The starting design is a nanobody of 121 residues, modelled against the small ribosomal subunit protein bS20 from Planctomycetota. It sits with its CDR3 loop and neighbouring framework across the end of one target helix, a short turn and the beginning of the next helix. All structures here, and all judgments of whether a replacement helps or harms binding, are computed rather than measured.

Target sequence: MAHTKSALKRHRQSEKRNLRNRIAKSSVKSQIKKTLAAIEAGDLAMAKEAFRLATQQLDKAAKNRTIHPNEASRRKSRIARRIAALKK

Starting nanobody: DVQLQESGGGSVQAGGSLTLSCTASGLDASYTKMGWYRQAPGKERELIATISPSGTITYKDSVQGRFIITRDNTGDNTKSTVTLQMNRLKPEDTAVYYCNTFNTKTYKVTWGQGTRVTVSS

The two are predicted to dock like this:
Amino acid sequence: MAHTKSALKRHRQSEKRNLRNRIAKSSVKSQIKKTLAAIEAGDLAMAKEAFRLATQQLDKAAKNRTIHPNEASRRKSRIARRIAALKK
Amino acid sequence: DVQLQESGGGSVQAGGSLTLSCTASGLDASYTKMGWYRQAPGKERELIATISPSGTITYKDSVQGRFIITRDNTGDNTKSTVTLQMNRLKPEDTAVYYCNTFNTKTYKVTWGQGTRVTVSS
């Protein structure tokens, strides 16, 4: 038998965790794309709000180890510099 | 898909005027911000003017008072026309000028192919 009762429980929990991580990574990617689009369009207000949301998702993903904390920090720093460069 | 068609570029002497036009279709005018950008040779593309769905306008400081952006959404919500009246042109205004659309609901950006403006001294 390939699975015992304990093995089946661990398998279901692993599948739940994998799905959660895929959703979190996809959400982070989508929010970053929205932030970059608002920056490209020169919309400072929408860029700042989209960045706030992206920061929340990056910080959560780093805390949960869905992404490496250094990657989260690097992405936030690069985006913050681009937003700061938007001028009247 | 949004379709953009830019026109009105050309050559003019310093002090002259040009009017650029950008006709967009396949959009939702209620959520579409439109803008004009330019890129001079060897320079980065820069935002020069935007107009929101509600009509809020912004200008880059260097063109404020010389350039006038206007927008016409008359009739069909799937179409929008934006013009850029460029007055008192200077040689430093020489660039390829791009129109874009930004859907504020979906965050989708679409670019035109550009129209060249040359200002001779």

Residues are numbered sequentially along each chain, not by an antibody scheme. In CDR3, Phe102 lies against the target's Ala37, Ala38, Ala41 and Met46, while Tyr107 covers target Lys34, Ala38 and Met46. Beside them, the binder's Thr104 touches Met46 and its Val109 touches Ala37. Lys33 of CDR1 forms a salt bridge with target Asp43. From the framework, Tyr37 hydrogen-bonds to the backbone of target Glu40 and Ala41, and Trp111 rests on Glu40 and hydrogen-bonds to it. This nanobody is the working design until a variant improves on it.

The T50V and T104D variant has an estimated affinity far below that of the working design. Thr50 in CDR2 only grazes target Ala41, whereas Thr104 lies on target Met46. The variant cannot be placed reliably, so its contacts are unknown. A carboxylate at 104 may be unwelcome near the target's Asp43, but the two replacements are not tested separately.

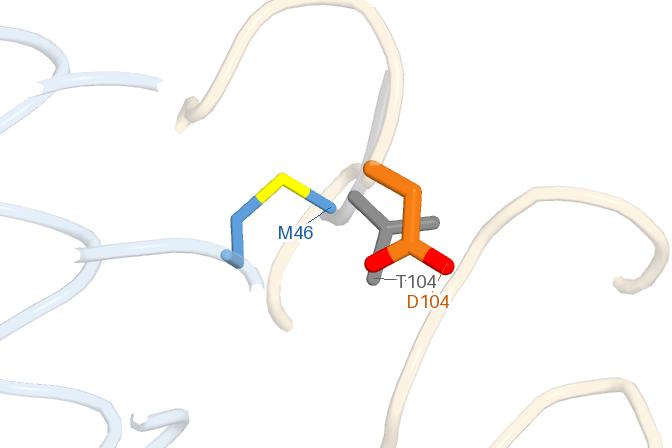
T104D is shown beside target Met46, with the old side chain in gray, the new one in orange and the target in blue. These views use one predicted model apiece and draw its polar contacts as dashes; some don't hold up in repeat predictions, and the text doesn't count them.

K33M is predicted to weaken binding greatly. Methionine has much of lysine's length but no charge, so it cannot keep the CDR1 salt bridge to target Asp43, and no dependable model of the complex emerges. The likely cost is leaving that aspartate without a polar partner.

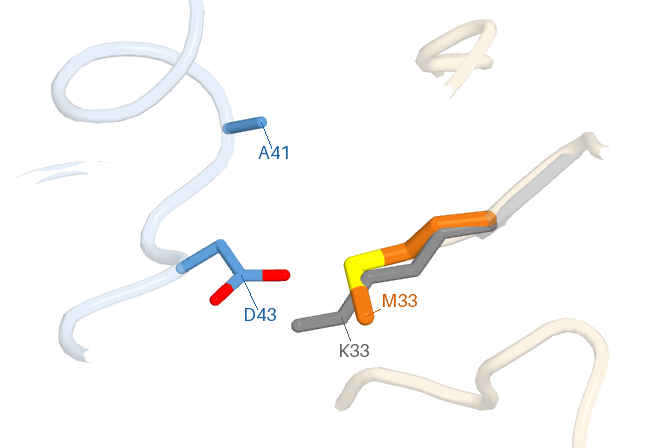
K33M is overlaid on the earlier design's pose, with target Ala41 and Asp43.

For Y107G, the computed verdict is strongly destabilizing for binding. Glycine removes the CDR3 ring that covers target Lys34, Ala38 and Met46, and the binding geometry becomes uncertain. Lost nonpolar contact and a more flexible loop are both plausible causes.

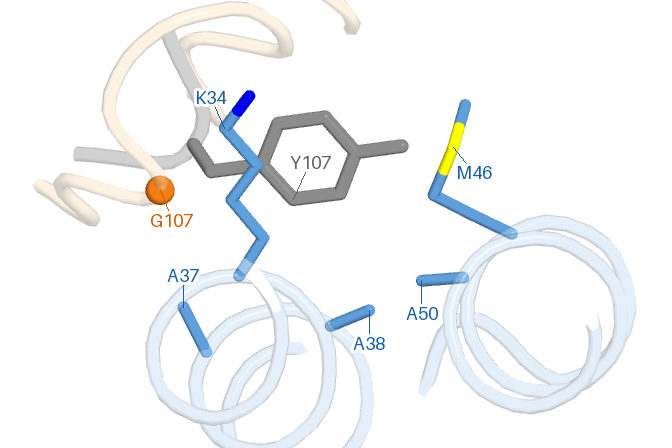
Y107G is shown with target Lys34, Ala37, Ala38, Met46 and Ala50.

Y59D, compared with the working design, is predicted to leave affinity about the same. Tyr59 in CDR2 merely brushes target Lys88, and the aspartate makes no lasting contact, although binder Lys33 gains some packing against target Asp43. The position appears peripheral, and the replacement is not kept.

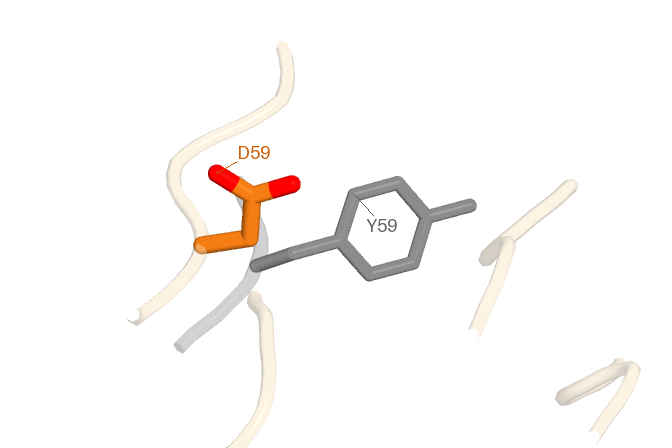
Y59D is shown with no target residue near enough to be drawn.

Relative to the working design, T104V with Y107S makes the modelled interaction much weaker. Both original CDR3 residues touch target Met46, and the variant has no trustworthy placement. Valine keeps threonine's shape, while serine discards the aromatic ring. The result for Y107G makes the ring's loss a reasonable suspect, though valine may contribute.

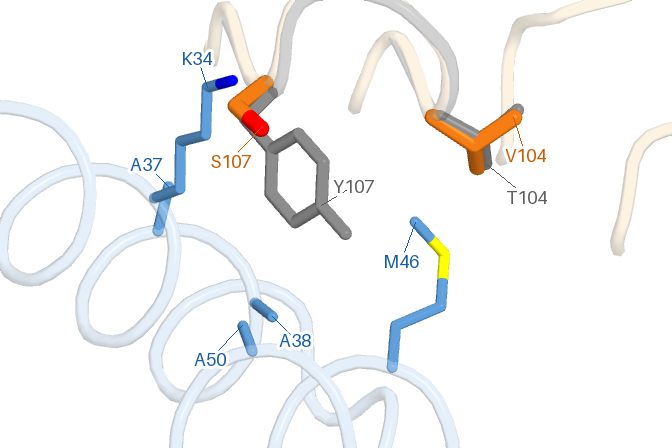
Y107S and T104V are overlaid on the earlier pose, with target Lys34, Ala37, Ala38, Met46 and Ala50.

With Y59K and Y107F, the nanobody is expected to bind more loosely. Phenylalanine keeps the ring at 107 and loses only the hydroxyl, while the new lysine brings positive charge to a position near target Lys88. Either could be responsible, and the model is too uncertain to supply contacts that would decide.

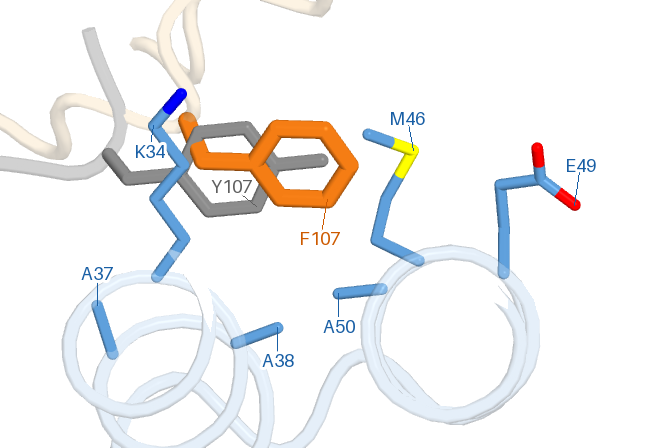
Y107F is shown with target Lys34, Ala37, Ala38, Met46, Glu49 and Ala50.

The affinity of the F102R and V109Y variant is estimated to be far lower than the working design's. Arginine puts a charge where Phe102 covers the target's alanines and Met46, and tyrosine adds bulk where Val109 meets target Ala37. Both seem ill suited to a close, nonpolar fit, but no reliable complex is available to confirm this.

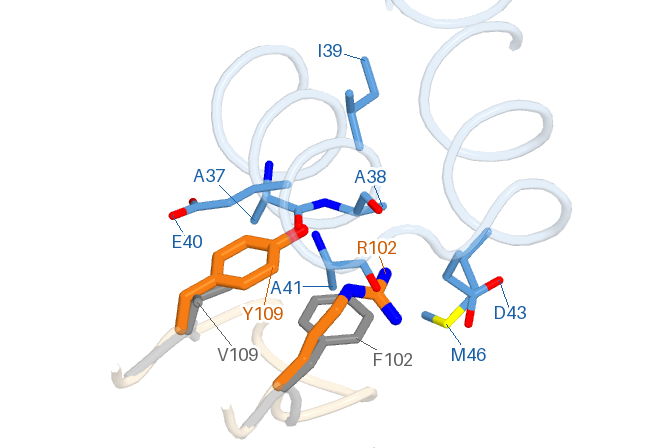
F102R and V109Y are overlaid on the earlier pose, with target Ala37 to Ala41, Asp43 and Met46.

The predicted effect of N100K is to weaken binding severely. Asn100 in CDR3 has no persistent target contact at this stage, so a lost contact does not explain the result. The variant finds no convincing placement, perhaps because a long, charged side chain cannot be accommodated so near the interface.

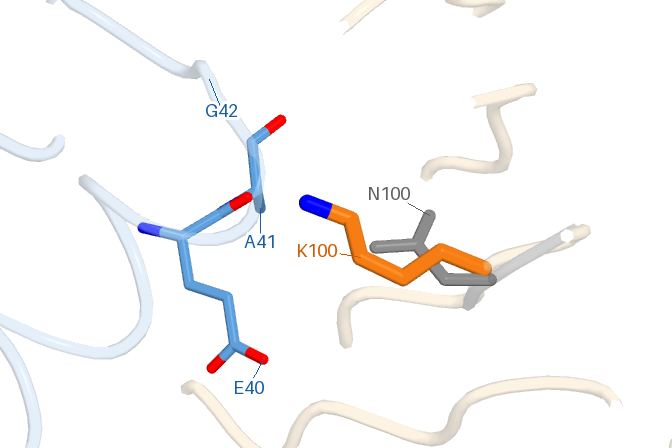
N100K is overlaid on the earlier pose, with target Glu40, Ala41 and Gly42.

T104K is computed to stabilize binding. Threonine only rests on target Met46, whereas lysine keeps that contact and adds a salt bridge to target Asp43. Binder Val109 also gains contact with target Glu40. Lysine seems to suit both neighbours, offering a hydrocarbon stem to the methionine and a charged tip to the aspartate. T104K enters the working design.

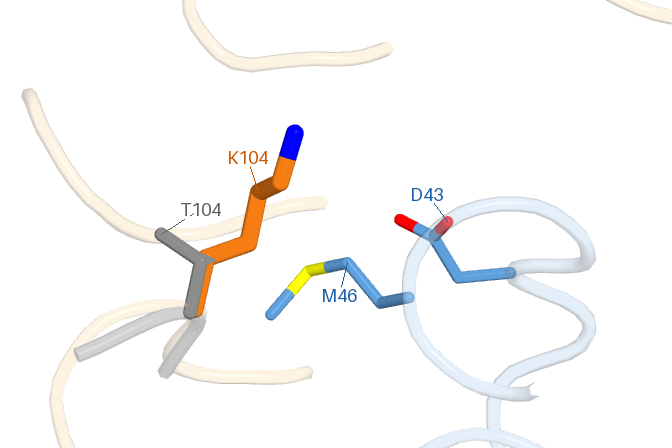
T104K is shown with target Asp43 and Met46.

F102A with Y107H, compared with the updated working design, is predicted to reduce affinity sharply. Alanine cannot span the surface under Phe102, which now includes target Asp43, and histidine offers target Lys34, Ala38 and Met46 a smaller, more polar ring. The binding mode is unresolved, probably reflecting reduced nonpolar coverage at one or both positions.

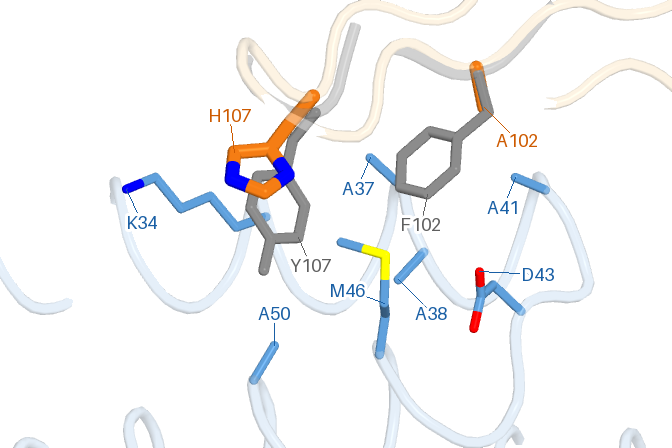
Y107H and F102A are overlaid on the earlier pose, with target Lys34, Ala37, Ala38, Ala41, Asp43, Met46 and Ala50.

Relative to the working design, Y107G with V109K makes the predicted interaction far weaker. The ring at 107 is again removed, and lysine replaces a valine lying on target Ala37 and Glu40. No dependable structure shows whether it could pair with that glutamate. Since Y107G is damaging alone, this variant says little about position 109.

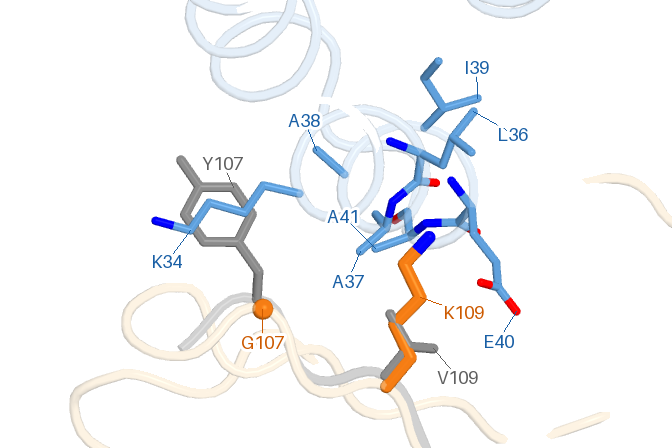
Y107G and V109K are overlaid on the earlier pose, with target Lys34 and Leu36 to Ala41.

Carrying K33S, the nanobody is expected to hold the target more loosely. The salt bridge to target Asp43 gives way to a glancing touch, and binder Tyr107 loses contact with target Ala38. In this setting serine appears too short to engage the aspartate well, and Lys33 stays.

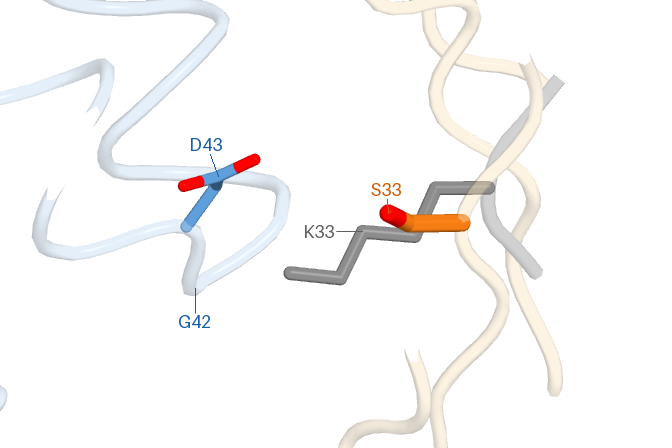
K33S is shown with target Gly42 and Asp43.

The K104R and K105R variant has a higher estimated affinity than the working design. Arg104 makes the same contacts as lysine, bridging to target Asp43 and lying on Met46, while neither residue at binder position 105 steadily touches the target. The contacts therefore do not explain the gain, although arginine's broad guanidinium group may pair better with the carboxylate. Both replacements are carried forward.

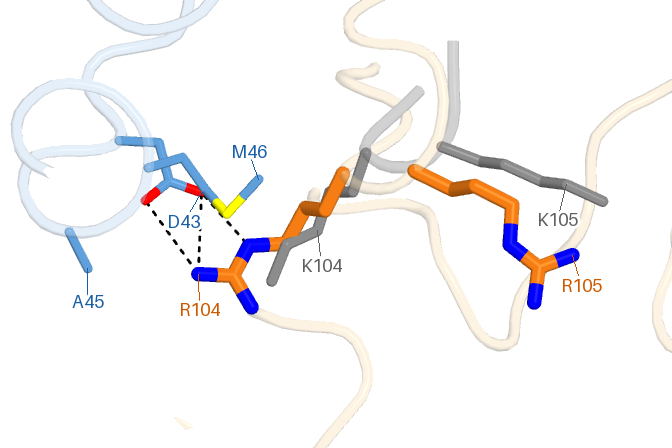
K104R and K105R are shown with target Asp43, Ala45 and Met46.

F102H with R104Y is predicted to weaken binding greatly. Histidine brings polar nitrogens to the alanine-rich target surface under Phe102, and tyrosine lacks the charge for Arg104's salt bridge to target Asp43. With no reliable placement for the variant, the loss cannot be divided between them.

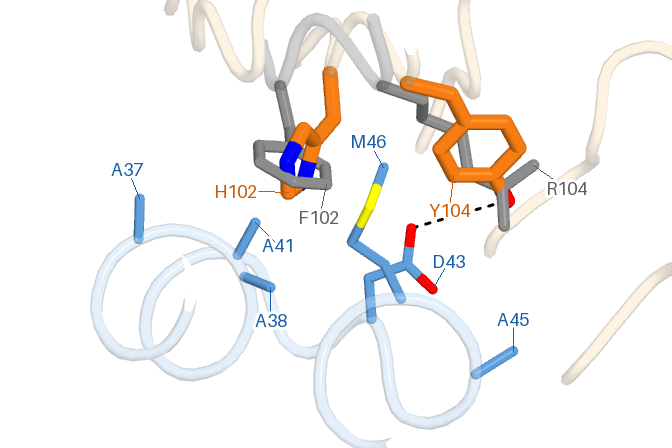
F102H and R104Y are shown with target Ala37, Ala38, Ala41, Asp43, Ala45 and Met46.

Together, K33S and T58E are computed to stabilize binding. Ser33 trades lysine's salt bridge and packing for a hydrogen bond to target Asp43. In CDR2, where Thr58 has no stable partner, Glu58 forms a salt bridge with target Lys87. The binder's Tyr37 and Thr50 gain contact with target Gly42, and its Leu47 with target Leu86, while Tyr107 leaves target Ala38.

These changes suggest a small shift in how the nanobody sits. The earlier loss with K33S points toward Glu58 as the source of the gain, but positions 104 and 105 have since changed and T58E is not tested alone. Both replacements join the working design.

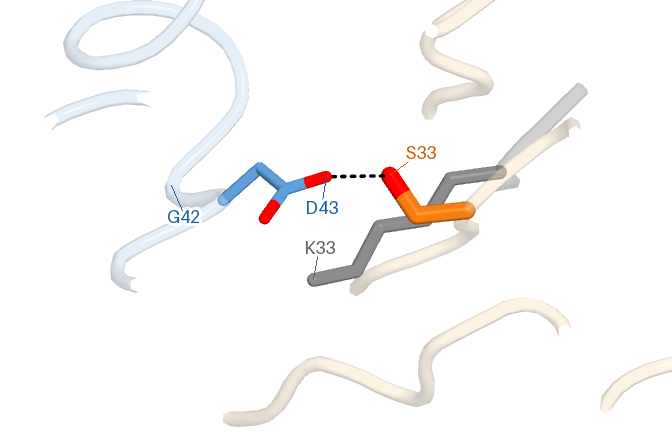
K33S is shown with target Gly42 and Asp43.

S33T with Y107N, compared with the working design, is predicted to reduce affinity. Threonine keeps the hydrogen bond to target Asp43 and adds packing, while asparagine retains target Lys34 but loses Met46. The binder's Tyr37 no longer rests on target Gly42, and its Asn100 and Val109 lose a backbone hydrogen bond and packing, respectively, at target Ala41. The missing ring is the likelier cause.

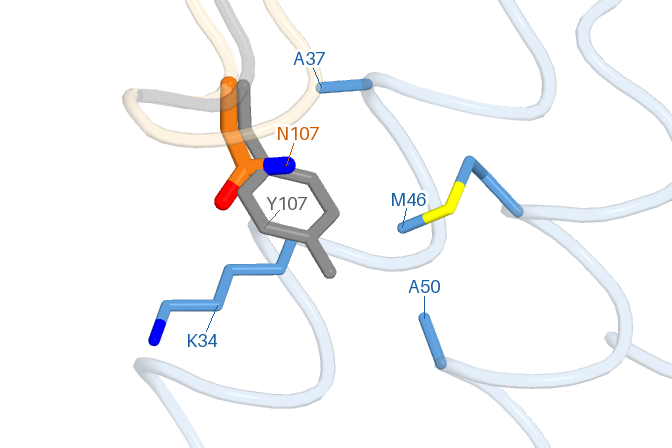
Y107N is shown with target Lys34, Ala37, Met46 and Ala50.

Relative to the working design, Y107D makes the modelled interaction much weaker. Aspartate forms a salt bridge with target Lys34 but gives up Met46. Elsewhere, binder Glu58 gains contact with target Leu44, and binder Val109 loses target Glu40. A probably exposed ion pair seems a poor exchange for aromatic packing.

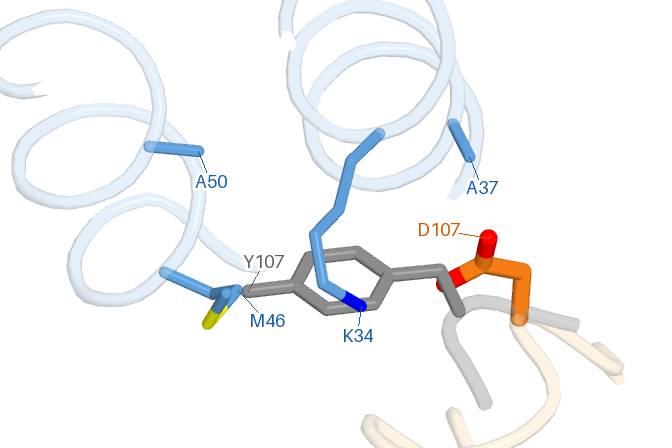
Y107D is shown with target Lys34, Ala37, Met46 and Ala50.

With S33T and R104Y, the nanobody is expected to bind far more loosely. Both new residues hydrogen-bond to target Asp43 and lie against it, and tyrosine still covers target Met46. The salt bridge from Arg104 is gone, however, suggesting that neutral donors cannot replace a positive charge here, though threonine's share is not isolated.

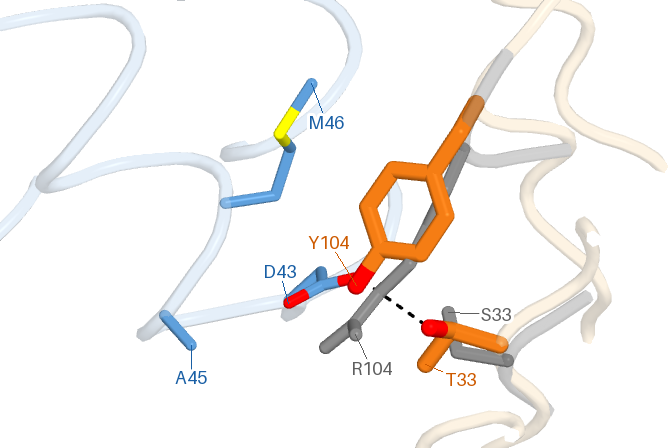
R104Y and S33T are shown with target Asp43, Ala45 and Met46.

The affinity of the T50L and F102L variant is estimated to be lower than the working design's. Leu50 touches target Asp43 instead of Gly42, and Leu102 keeps phenylalanine's contacts except target Ala37. Binder Tyr107 gains target Ala38 and Ala50, but the binder's Tyr37 and Leu47 come away from target Gly42 and Leu86, and the salt bridge from Glu58 to target Lys87 breaks. One or both leucines may tilt the nanobody, and neither is kept.

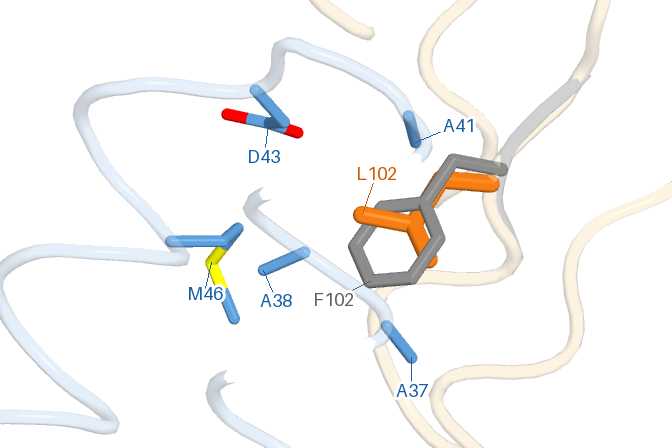
F102L is shown with target Ala37, Ala38, Ala41, Asp43 and Met46.

The best design overall carries K33S, T58E, T104R and K105R, and is predicted to bind far better than the start, with a confidently modelled interface.

Final nanobody: DVQLQESGGGSVQAGGSLTLSCTASGLDASYTSMGWYRQAPGKERELIATISPSGTIEYKDSVQGRFIITRDNTGDNTKSTVTLQMNRLKPEDTAVYYCNTFNRRTYKVTWGQGTRVTVSS

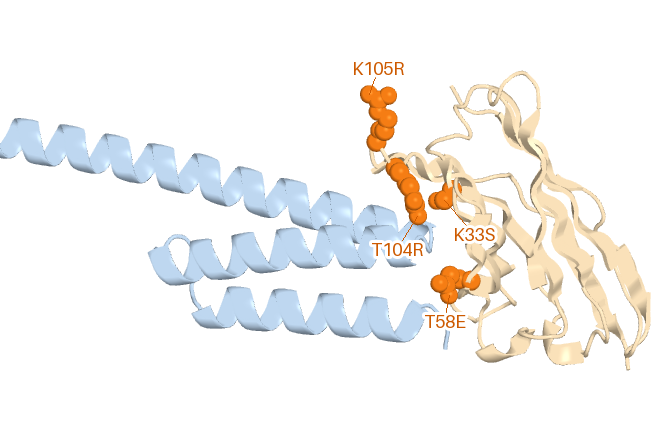
The final complex is shown with the target in pale blue, the binder in pale orange and the side chains that differ from the start as orange spheres.

The predictions favor a binder that covers the target's alanine-rich helix and Met46 with aromatic rings, phenylalanine at 102 and tyrosine at 107, with Val109 alongside. Target Asp43 is best served by a positive partner, preferably a long side chain at 104 that also lies on Met46. Position 33 should stay polar, with serine succeeding only in the company of Arg104, Arg105 and Glu58, the last pairing with target Lys87. The binder's Tyr37, Asn100 and Trp111 add hydrogen bonds around the helix end, and its Lys60 and Asp61 bond to the backbone of target Lys88 and Lys87. The predictions disfavor small or charged residues in place of either ring, lysine at 100, and any combination that leaves target Asp43 without a countercharge.